User: How can a helical minibinder cover a site that mixes exposed hydrophobic side chains with clustered charges? The target is a DUF5618 domain-containing protein from Candidatus Nephrothrix sp. EaCA.

Target: MYAVSSCVYFQLLADLQKLFPVNTQEIADQYKKALRRMNNAKEILSAKAGKEGKYYHYEDVKYVKKACRVAYKAVLIAINAYLEMKGKTVNGKPDLVNLNDYRRALNDDTEMFNDYNNARSTLYCAGGNGNLNSLTIASGMESGDAIINAIRPAD

Starting binder: SLSDSTKFTLKTIAAIIVILLQRKIRRLYRAIADLDDDAEEAAFDAADGGFGGDGSDEARAARRAREERKKELEEQIKELEEIITEIDNAVANL

This is the structural model for those sequences.
Amino acid sequence: MYAVSSCVYFQLLADLQKLFPVNTQEIADQYKKALRRMNNAKEILSAKAGKEGKYYHYEDVKYVKKACRVAYKAVLIAINAYLEMKGKTVNGKPDLVNLNDYRRALNDDTEMFNDYNNARSTLYCAGGNGNLNSLTIASGMESGDAIINAIRPAD
Amino acid sequence: SLSDSTKFTLKTIAAIIVILLQRKIRRLYRAIADLDDDAEEAAFDAADGGFGGDGSDEARAARRAREERKKELEEQIKELEEIITEIDNAVANL
Repeated sequence: MYAVSSCVYFQLLADLQKLFPVNTQEIADQYKKALRRMNNAKEILSAKAGKEGKYYHYEDVKYVKKACRVAYKAVLIAINAYLEMKGKTVNGKPDLVNLNDYRRALNDDTEMFNDYNNARSTLYCAGGNGNLNSLTIASGMESGDAIINAIRPAD
Repeated sequence: SLSDSTKFTLKTIAAIIVILLQRKIRRLYRAIADLDDDAEEAAFDAADGGFGGDGSDEARAARRAREERKKELEEQIKELEEIITEIDNAVANL
């Protein structure tokens, strides 16, 4: 059995992470970056993806994929900053962190858990693979906006 | 032989150091993500018919500079991860 003393140390590390001061300027910078990326994604959809009136789909799959990929990067920026604010950082390169690590970190935060799962399903999995349904993508953008707003600085 | 109080103090100091190192690693990963975003934008612009893309001397120099900078950041991350491992091992021997 690896060492009961190691369990004490890793529990201490986890407890101290929750108490360790959050760098509010870094979080504010991540908020601005995530918001800019999300706005760029929405601009790509409105200006380049092509959408005919009452039809609930976009026309240009290249720009839908691009927009949804950019939007999902904004979600990753925001969710990582959110977890840092909560003292629940996920180790490793952010875009290689698997789905289960994010879900585990969010399992006690039902609203953020649901928003993350929806954003991943609609932006990464659907739009990022060429699903052109504008209602599906709008749902993902709304979830992404909610995640980004959760790290908005109090000013 | 070290007292239990001294061991706890050393573990606490080690934990603080590891947290600070992990924060630095996260900042390095953010810098890498910015370089990857720049590379993706350049690749998208080249594929979208922007001549002067991957084939120009300026585009090739920019790609090499980003790749070299990314390698430097990855080496720094590896060094910091090794330090964290050494600290964790030292704590395990307390």

Advisor: It has to bury the oily patches while giving partners to the charges it shields from water. The starting binder's first helix runs from target Leu12, Leu13 and Phe20, past Glu26 and Glu84, to a lysine-rich region. All structures and binding outcomes here are predictions from modeled complexes, not measurements.

User: Is threonine 12 to isoleucine neutral for binding?

Advisor: Yes, it is predicted to be neutral. Binder Thr12 grazes target Leu12 and Leu16. Isoleucine settles against Leu12, but binder Phe8 loses that same partner, perhaps canceling the gain. The starting design remains the incumbent.

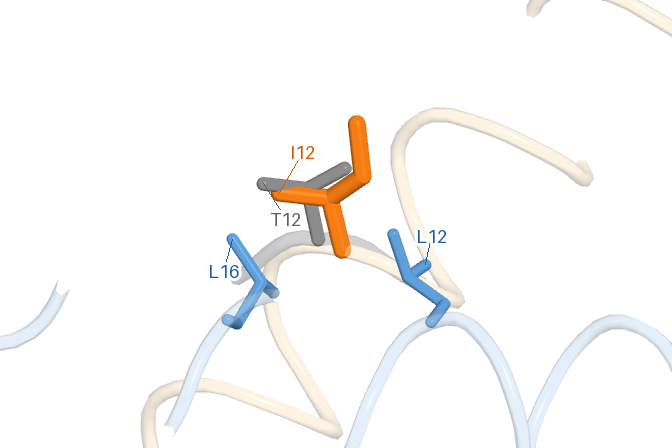
Threonine 12 to isoleucine near target Leu12 and Leu16, with the old side chain gray, the new one orange and target residues blue. Each close-up shows one of several predicted models, with close polar atoms joined by dashes; a bond that most other predictions lack is treated as absent in the text.

User: Would glutamine 22 to methionine, with tyrosine 29 to leucine, set the binder back?

Advisor: Yes, predicted binding worsens. Methionine cannot keep glutamine's hydrogen bond to target Gln17. Tyrosine covers the target's Gly92, Lys93 and Pro94, whereas leucine reaches only Lys93. Either loss could be responsible, and neither replacement is kept.

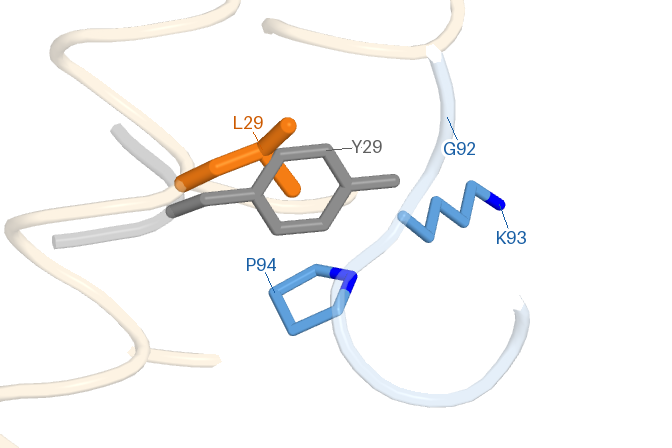
Tyrosine 29 to leucine beside target Gly92, Lys93 and Pro94.

User: Does isoleucine 19 to lysine, with arginine 27 to asparagine, compromise recognition?

Advisor: Yes, predicted recognition suffers, and the complex is too uncertain to read new contacts from. In the incumbent, Ile19 nestles against target Leu16, Gln17 and Phe20, while Arg27 pairs with target Glu26. Putting a charge in an oily patch and removing a salt bridge are both plausible costs.

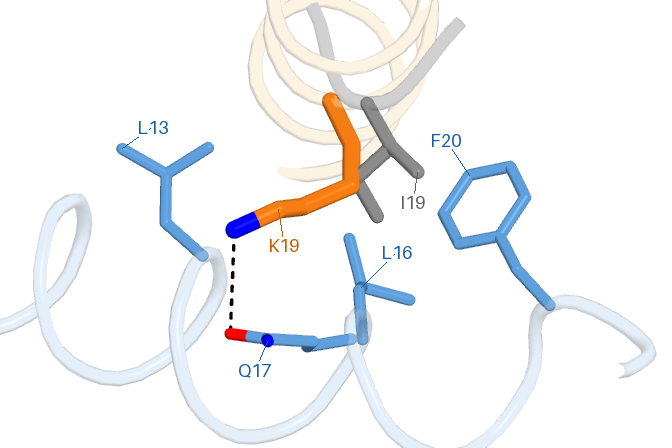
Isoleucine 19 to lysine with target Leu13, Leu16, Gln17 and Phe20.

User: Is valine 18 to threonine, with phenylalanine 44 to aspartate, likely to strengthen binding?

Advisor: No, the prediction is about level, so the incumbent stays. Threonine keeps valine's contact with target Leu13. Aspartate trades the ring's packing against target Lys62, Tyr63 and Lys66 for a salt bridge to Lys66, suggesting that this basic patch accepts either chemistry.

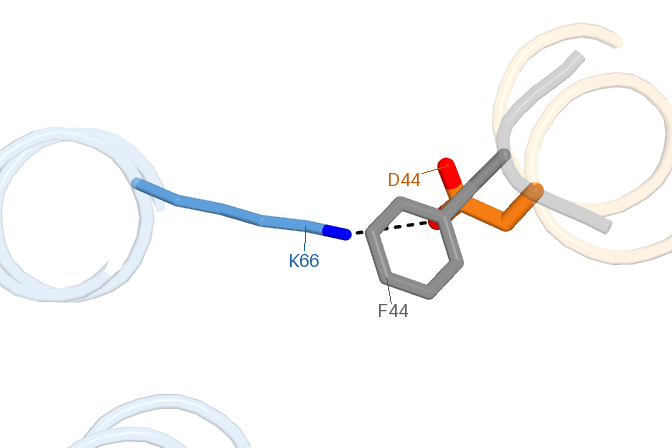
Phenylalanine 44 to aspartate near target Lys66, with the old binder overlaid on the new pose.

User: Can I order arginine 26 to serine, with aspartate 34 to glutamine, without losing binding?

Advisor: No, predicted binding drops. Binder Arg26 forms a salt bridge with target Glu84 and a hydrogen bond to Thr89, while serine only brushes Glu84. Glutamine exchanges aspartate's salt bridges to target Lys33 and Arg37 for a hydrogen bond to Lys33. Lost charge pairing is a likely cause.

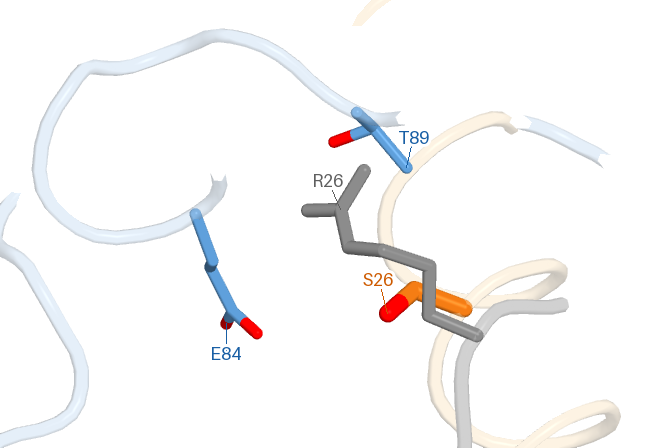
Arginine 26 to serine near target Glu84 and Thr89.

User: Is tyrosine 29 to tryptophan, with glutamate 41 to aspartate, a neutral change?

Advisor: No, it is predicted to be beneficial, and both replacements enter the incumbent. Tryptophan lays a broader ring over the same target residues, Gly92 through Pro94. Aspartate keeps the salt bridge to target Lys66 and adds Arg37, which binder Asp34 and Asp37 release. Either replacement could supply the gain.

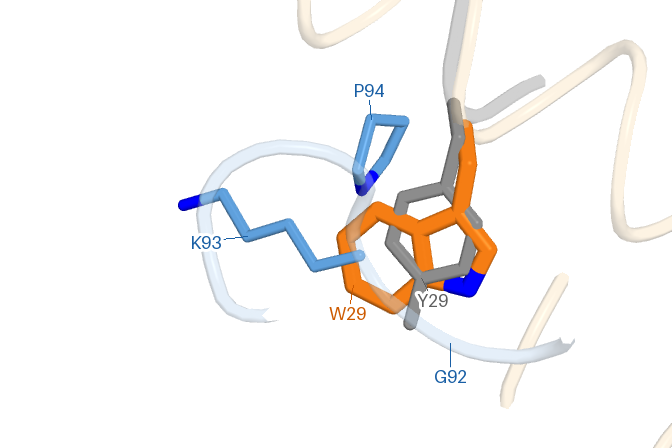
Tyrosine 29 to tryptophan against target Gly92, Lys93 and Pro94.

User: Would threonine 12 to isoleucine be a setback on this background?

Advisor: No, predicted binding stands still, and the incumbent is unchanged. Isoleucine again turns a glancing contact with target Leu12 into packing, apparently with little net benefit.

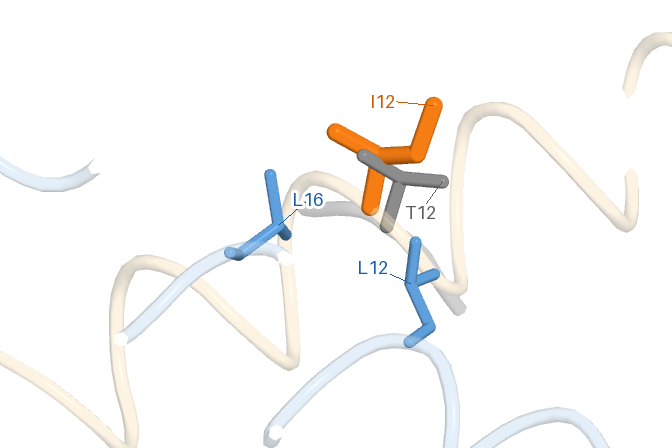
Threonine 12 to isoleucine near target Leu12 and Leu16.

User: Does tryptophan 29 to arginine, with alanine 92 to leucine, impair recognition?

Advisor: Yes, modeled recognition is impaired. Arginine retains target Gly92 but loses Lys93 and Pro94, and its positive charge may sit poorly near that lysine. Leucine, on the binder's second helix, adds target Ser6 to alanine's contact with Tyr2. The lost ring is the likelier cause, though it is not isolated.

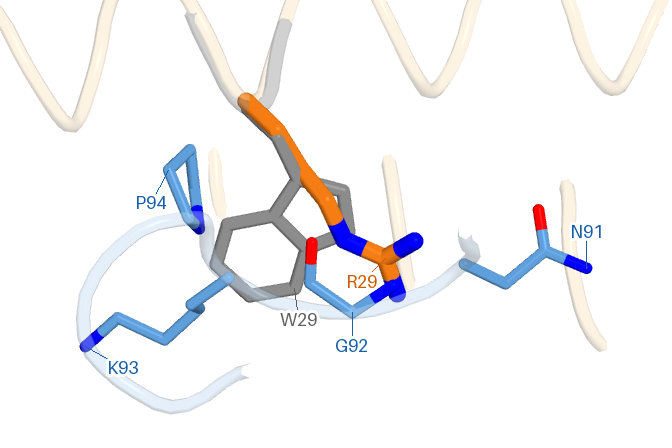
Tryptophan 29 to arginine beside target Asn91, Gly92, Lys93 and Pro94.

User: Should leucine 20 to tryptophan, with arginine 23 to phenylalanine, tighten binding?

Advisor: No, it is predicted to weaken it. Both rings meet target Phe20, as the old side chains do, but phenylalanine cannot make arginine's hydrogen bond to the target's Pro21 backbone. It also lies against target Glu84, which loses its salt bridge to binder Arg26. Extra aromatic surface seems poor compensation.

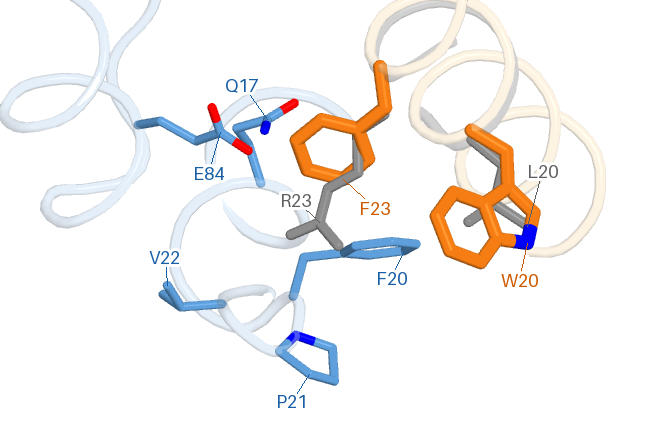
Arginine 23 to phenylalanine and leucine 20 to tryptophan near target Gln17, Phe20, Pro21, Val22 and Glu84.

User: Can I order leucine 28 to asparagine without worrying about binding?

Advisor: Yes, binding is predicted to improve, and Asn28 joins the incumbent. Neither side chain touches the target consistently, so direct contacts do not explain this. Binder Ile32, Ala33 and Asp36 gain packing against the target's Lys93 and Pro94 region, possibly through a shift of the helix.

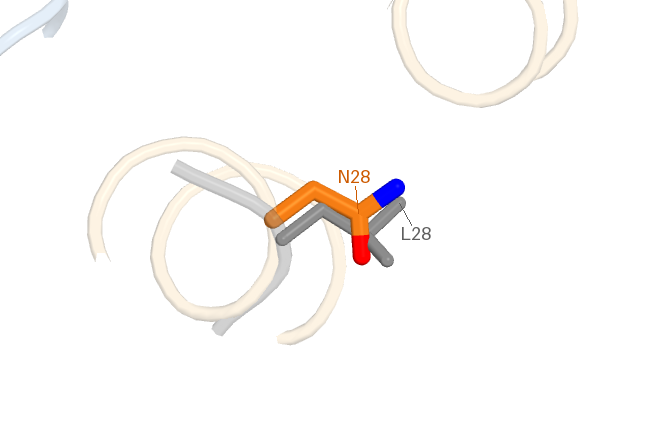
Leucine 28 to asparagine, with no target residue close enough to draw.

User: Is lysine 11 to leucine, with aspartate 37 to phenylalanine, neutral?

Advisor: No, the prediction improves, and both are carried forward. Lysine only skims the target's first helix, whereas leucine rests on its Ser5 and Val8. Phenylalanine gives up a salt bridge to target Lys73 but packs against Arg37, Lys73, Ile77 and Asp95. The carbon stems of arginine and lysine can cradle a ring, although the credit cannot be divided between the replacements.

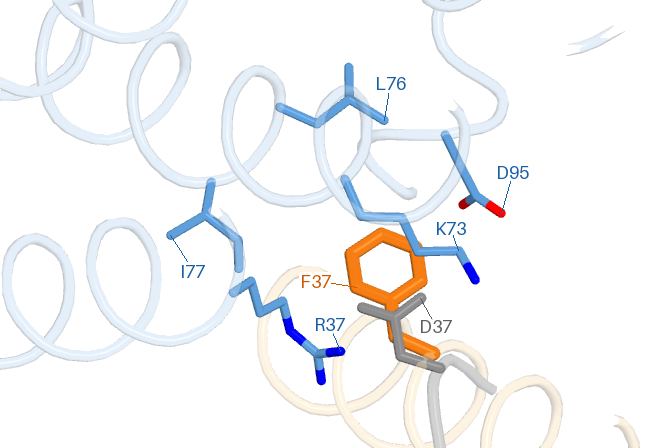
Aspartate 37 to phenylalanine among target Arg37, Lys73, Leu76, Ile77 and Asp95.

User: Would tryptophan 29 to leucine be a step backward?

Advisor: Yes, predicted binding worsens. Leucine still touches target Gly92 and Lys93, but binder Asp36 loses its packing on Lys93, and like charges approach each other nearby. This lone replacement suggests that the loop prefers a broad, flat ring, consistent with the earlier leucine and arginine variants.

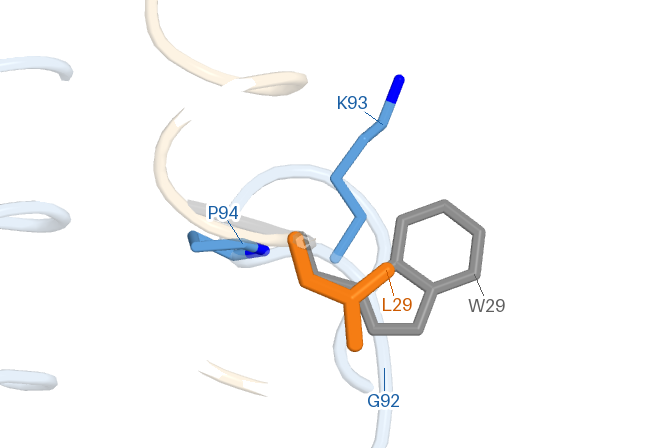
Tryptophan 29 to leucine beside target Gly92, Lys93 and Pro94.

User: Does arginine 26 to lysine, with aspartate 36 to tyrosine, compromise recognition?

Advisor: Yes, and the predicted loss is large. Lysine keeps the charge and the contact with target Thr89, yet misses the salt bridge to Glu84. Tyrosine abandons aspartate's pairing with target Lys93 and finds no lasting partner. Binder Ile32 and Ala33 also release Lys93, so the damage may be shared.

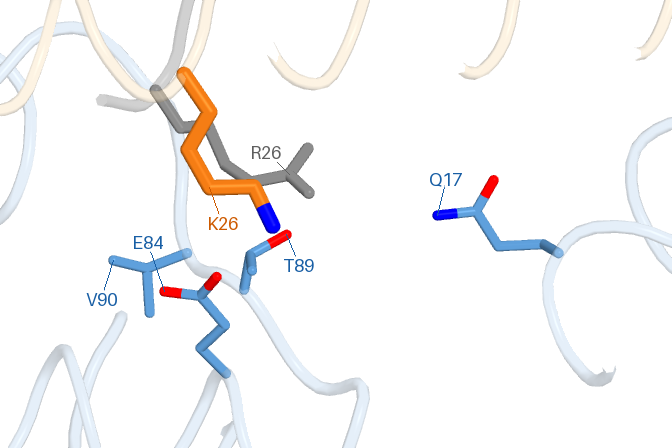
Arginine 26 to lysine near target Gln17, Glu84, Thr89 and Val90.

User: Is leucine 11 to valine, with aspartate 41 to leucine, likely to strengthen binding?

Advisor: No, modeled binding weakens. Valine shifts the contacts from target Ser5 and Val8 to Val4 and Tyr9. Binder Asp41 pairs with target Arg37, Lys66 and Lys73, whereas leucine merely leans on Lys66. Removing an acid from this positive cluster is a plausible explanation.

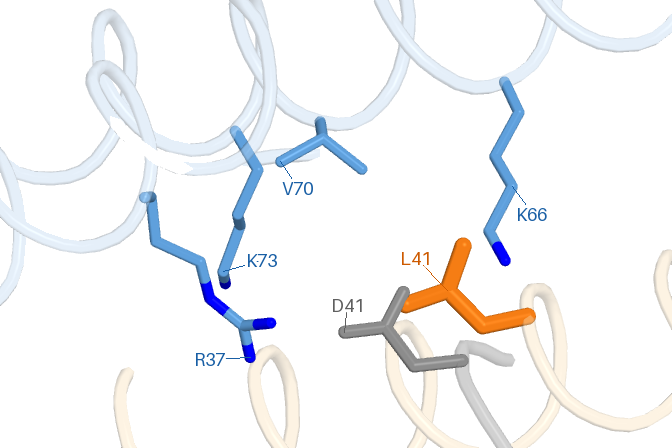
Aspartate 41 to leucine among target Arg37, Lys66, Val70 and Lys73.

User: Can I safely order leucine 11 to tyrosine, with alanine 15 to isoleucine?

Advisor: Yes, predicted binding holds steady, though the incumbent stays. Tyrosine loses leucine's hold on target Ser5 and Val8. Isoleucine keeps alanine's contacts with target Tyr9 and Leu12 and trades Leu13 for Leu16. Either Leu11 is dispensable or the isoleucine compensates.

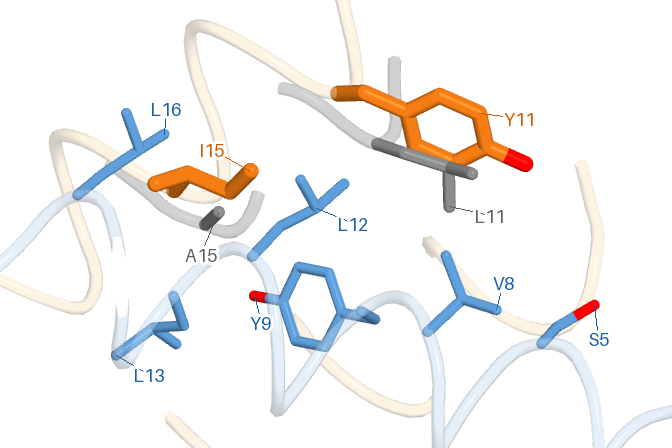
Alanine 15 to isoleucine and leucine 11 to tyrosine near target Ser5, Val8, Tyr9, Leu12, Leu13 and Leu16.

User: Is aspartate 48 to glycine, with alanine 92 to leucine, neutral?

Advisor: Yes, neutral by prediction, and neither is kept. Glycine forfeits a salt bridge to target Lys62 and a hydrogen bond to Tyr63, while leucine, like alanine, only grazes target Ser6. Polar contacts at the interface's edge may add little because water competes for them.

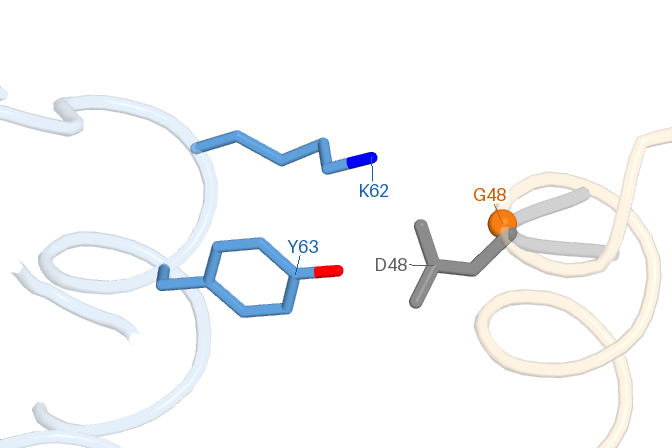
Aspartate 48 to glycine near target Lys62 and Tyr63.

User: Would aspartate 34 to tryptophan set binding back?

Advisor: Yes, predicted binding falls sharply. Tryptophan packs against target Lys33 and Ile77 and hydrogen-bonds to Gln30, but the salt bridge to Lys33 disappears. Binder Arg26, Asp36 and Phe37 also lose some packing. The position probably wants a small acid, which fits the earlier glutamine variant too.

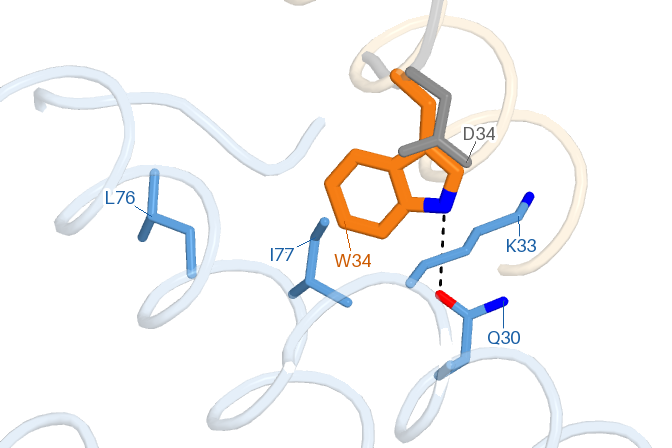
Aspartate 34 to tryptophan among target Gln30, Lys33, Leu76 and Ile77.

User: Which design is best overall, and what does this target want?

Advisor: The best carries Leu11, Asn28, Trp29, Phe37 and Asp41. Its modeled interface is confident, and it is predicted to bind far better than the start.

Final binder: SLSDSTKFTLLTIAAIIVILLQRKIRRNWRAIADLDFDAEDAAFDAADGGFGGDGSDEARAARRAREERKKELEEQIKELEEIITEIDNAVANL

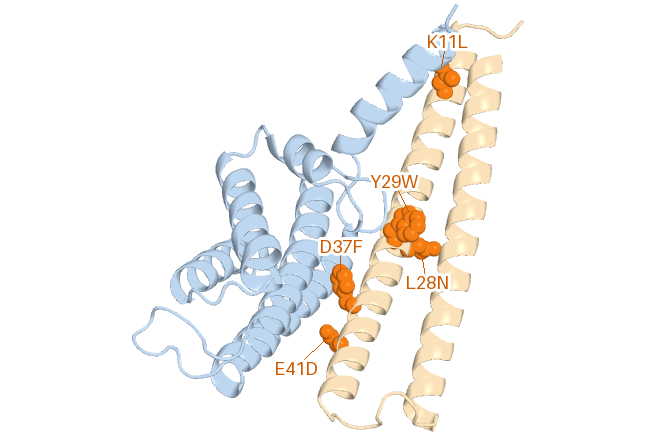
The final complex, with the target pale blue, the binder pale orange and side chains that differ from the start as orange spheres.

The predictions favor a helix whose chemistry changes along its length. Hydrophobic side chains, including binder Ile19, cover the target from Val8 to Phe20. Binder arginines at 23, 26, 27 and 30 then meet the target's backbone near Pro21 and its Glu26 and Glu84. A large aromatic at binder position 29 lies on the target's Gly92 and Lys93. Binder aspartates at 34, 36 and 41 pair with the target's basic residues, while Phe37 packs among them. Asn28 helps, apparently indirectly.

The clearest things to avoid are leucine at binder position 29 and tryptophan at 34, each tested alone. Paired replacements also caution against a charge at 19, replacing the arginines, or losing the acids at 36 and 41. Binder positions 12, 44 and 48 appear more forgiving.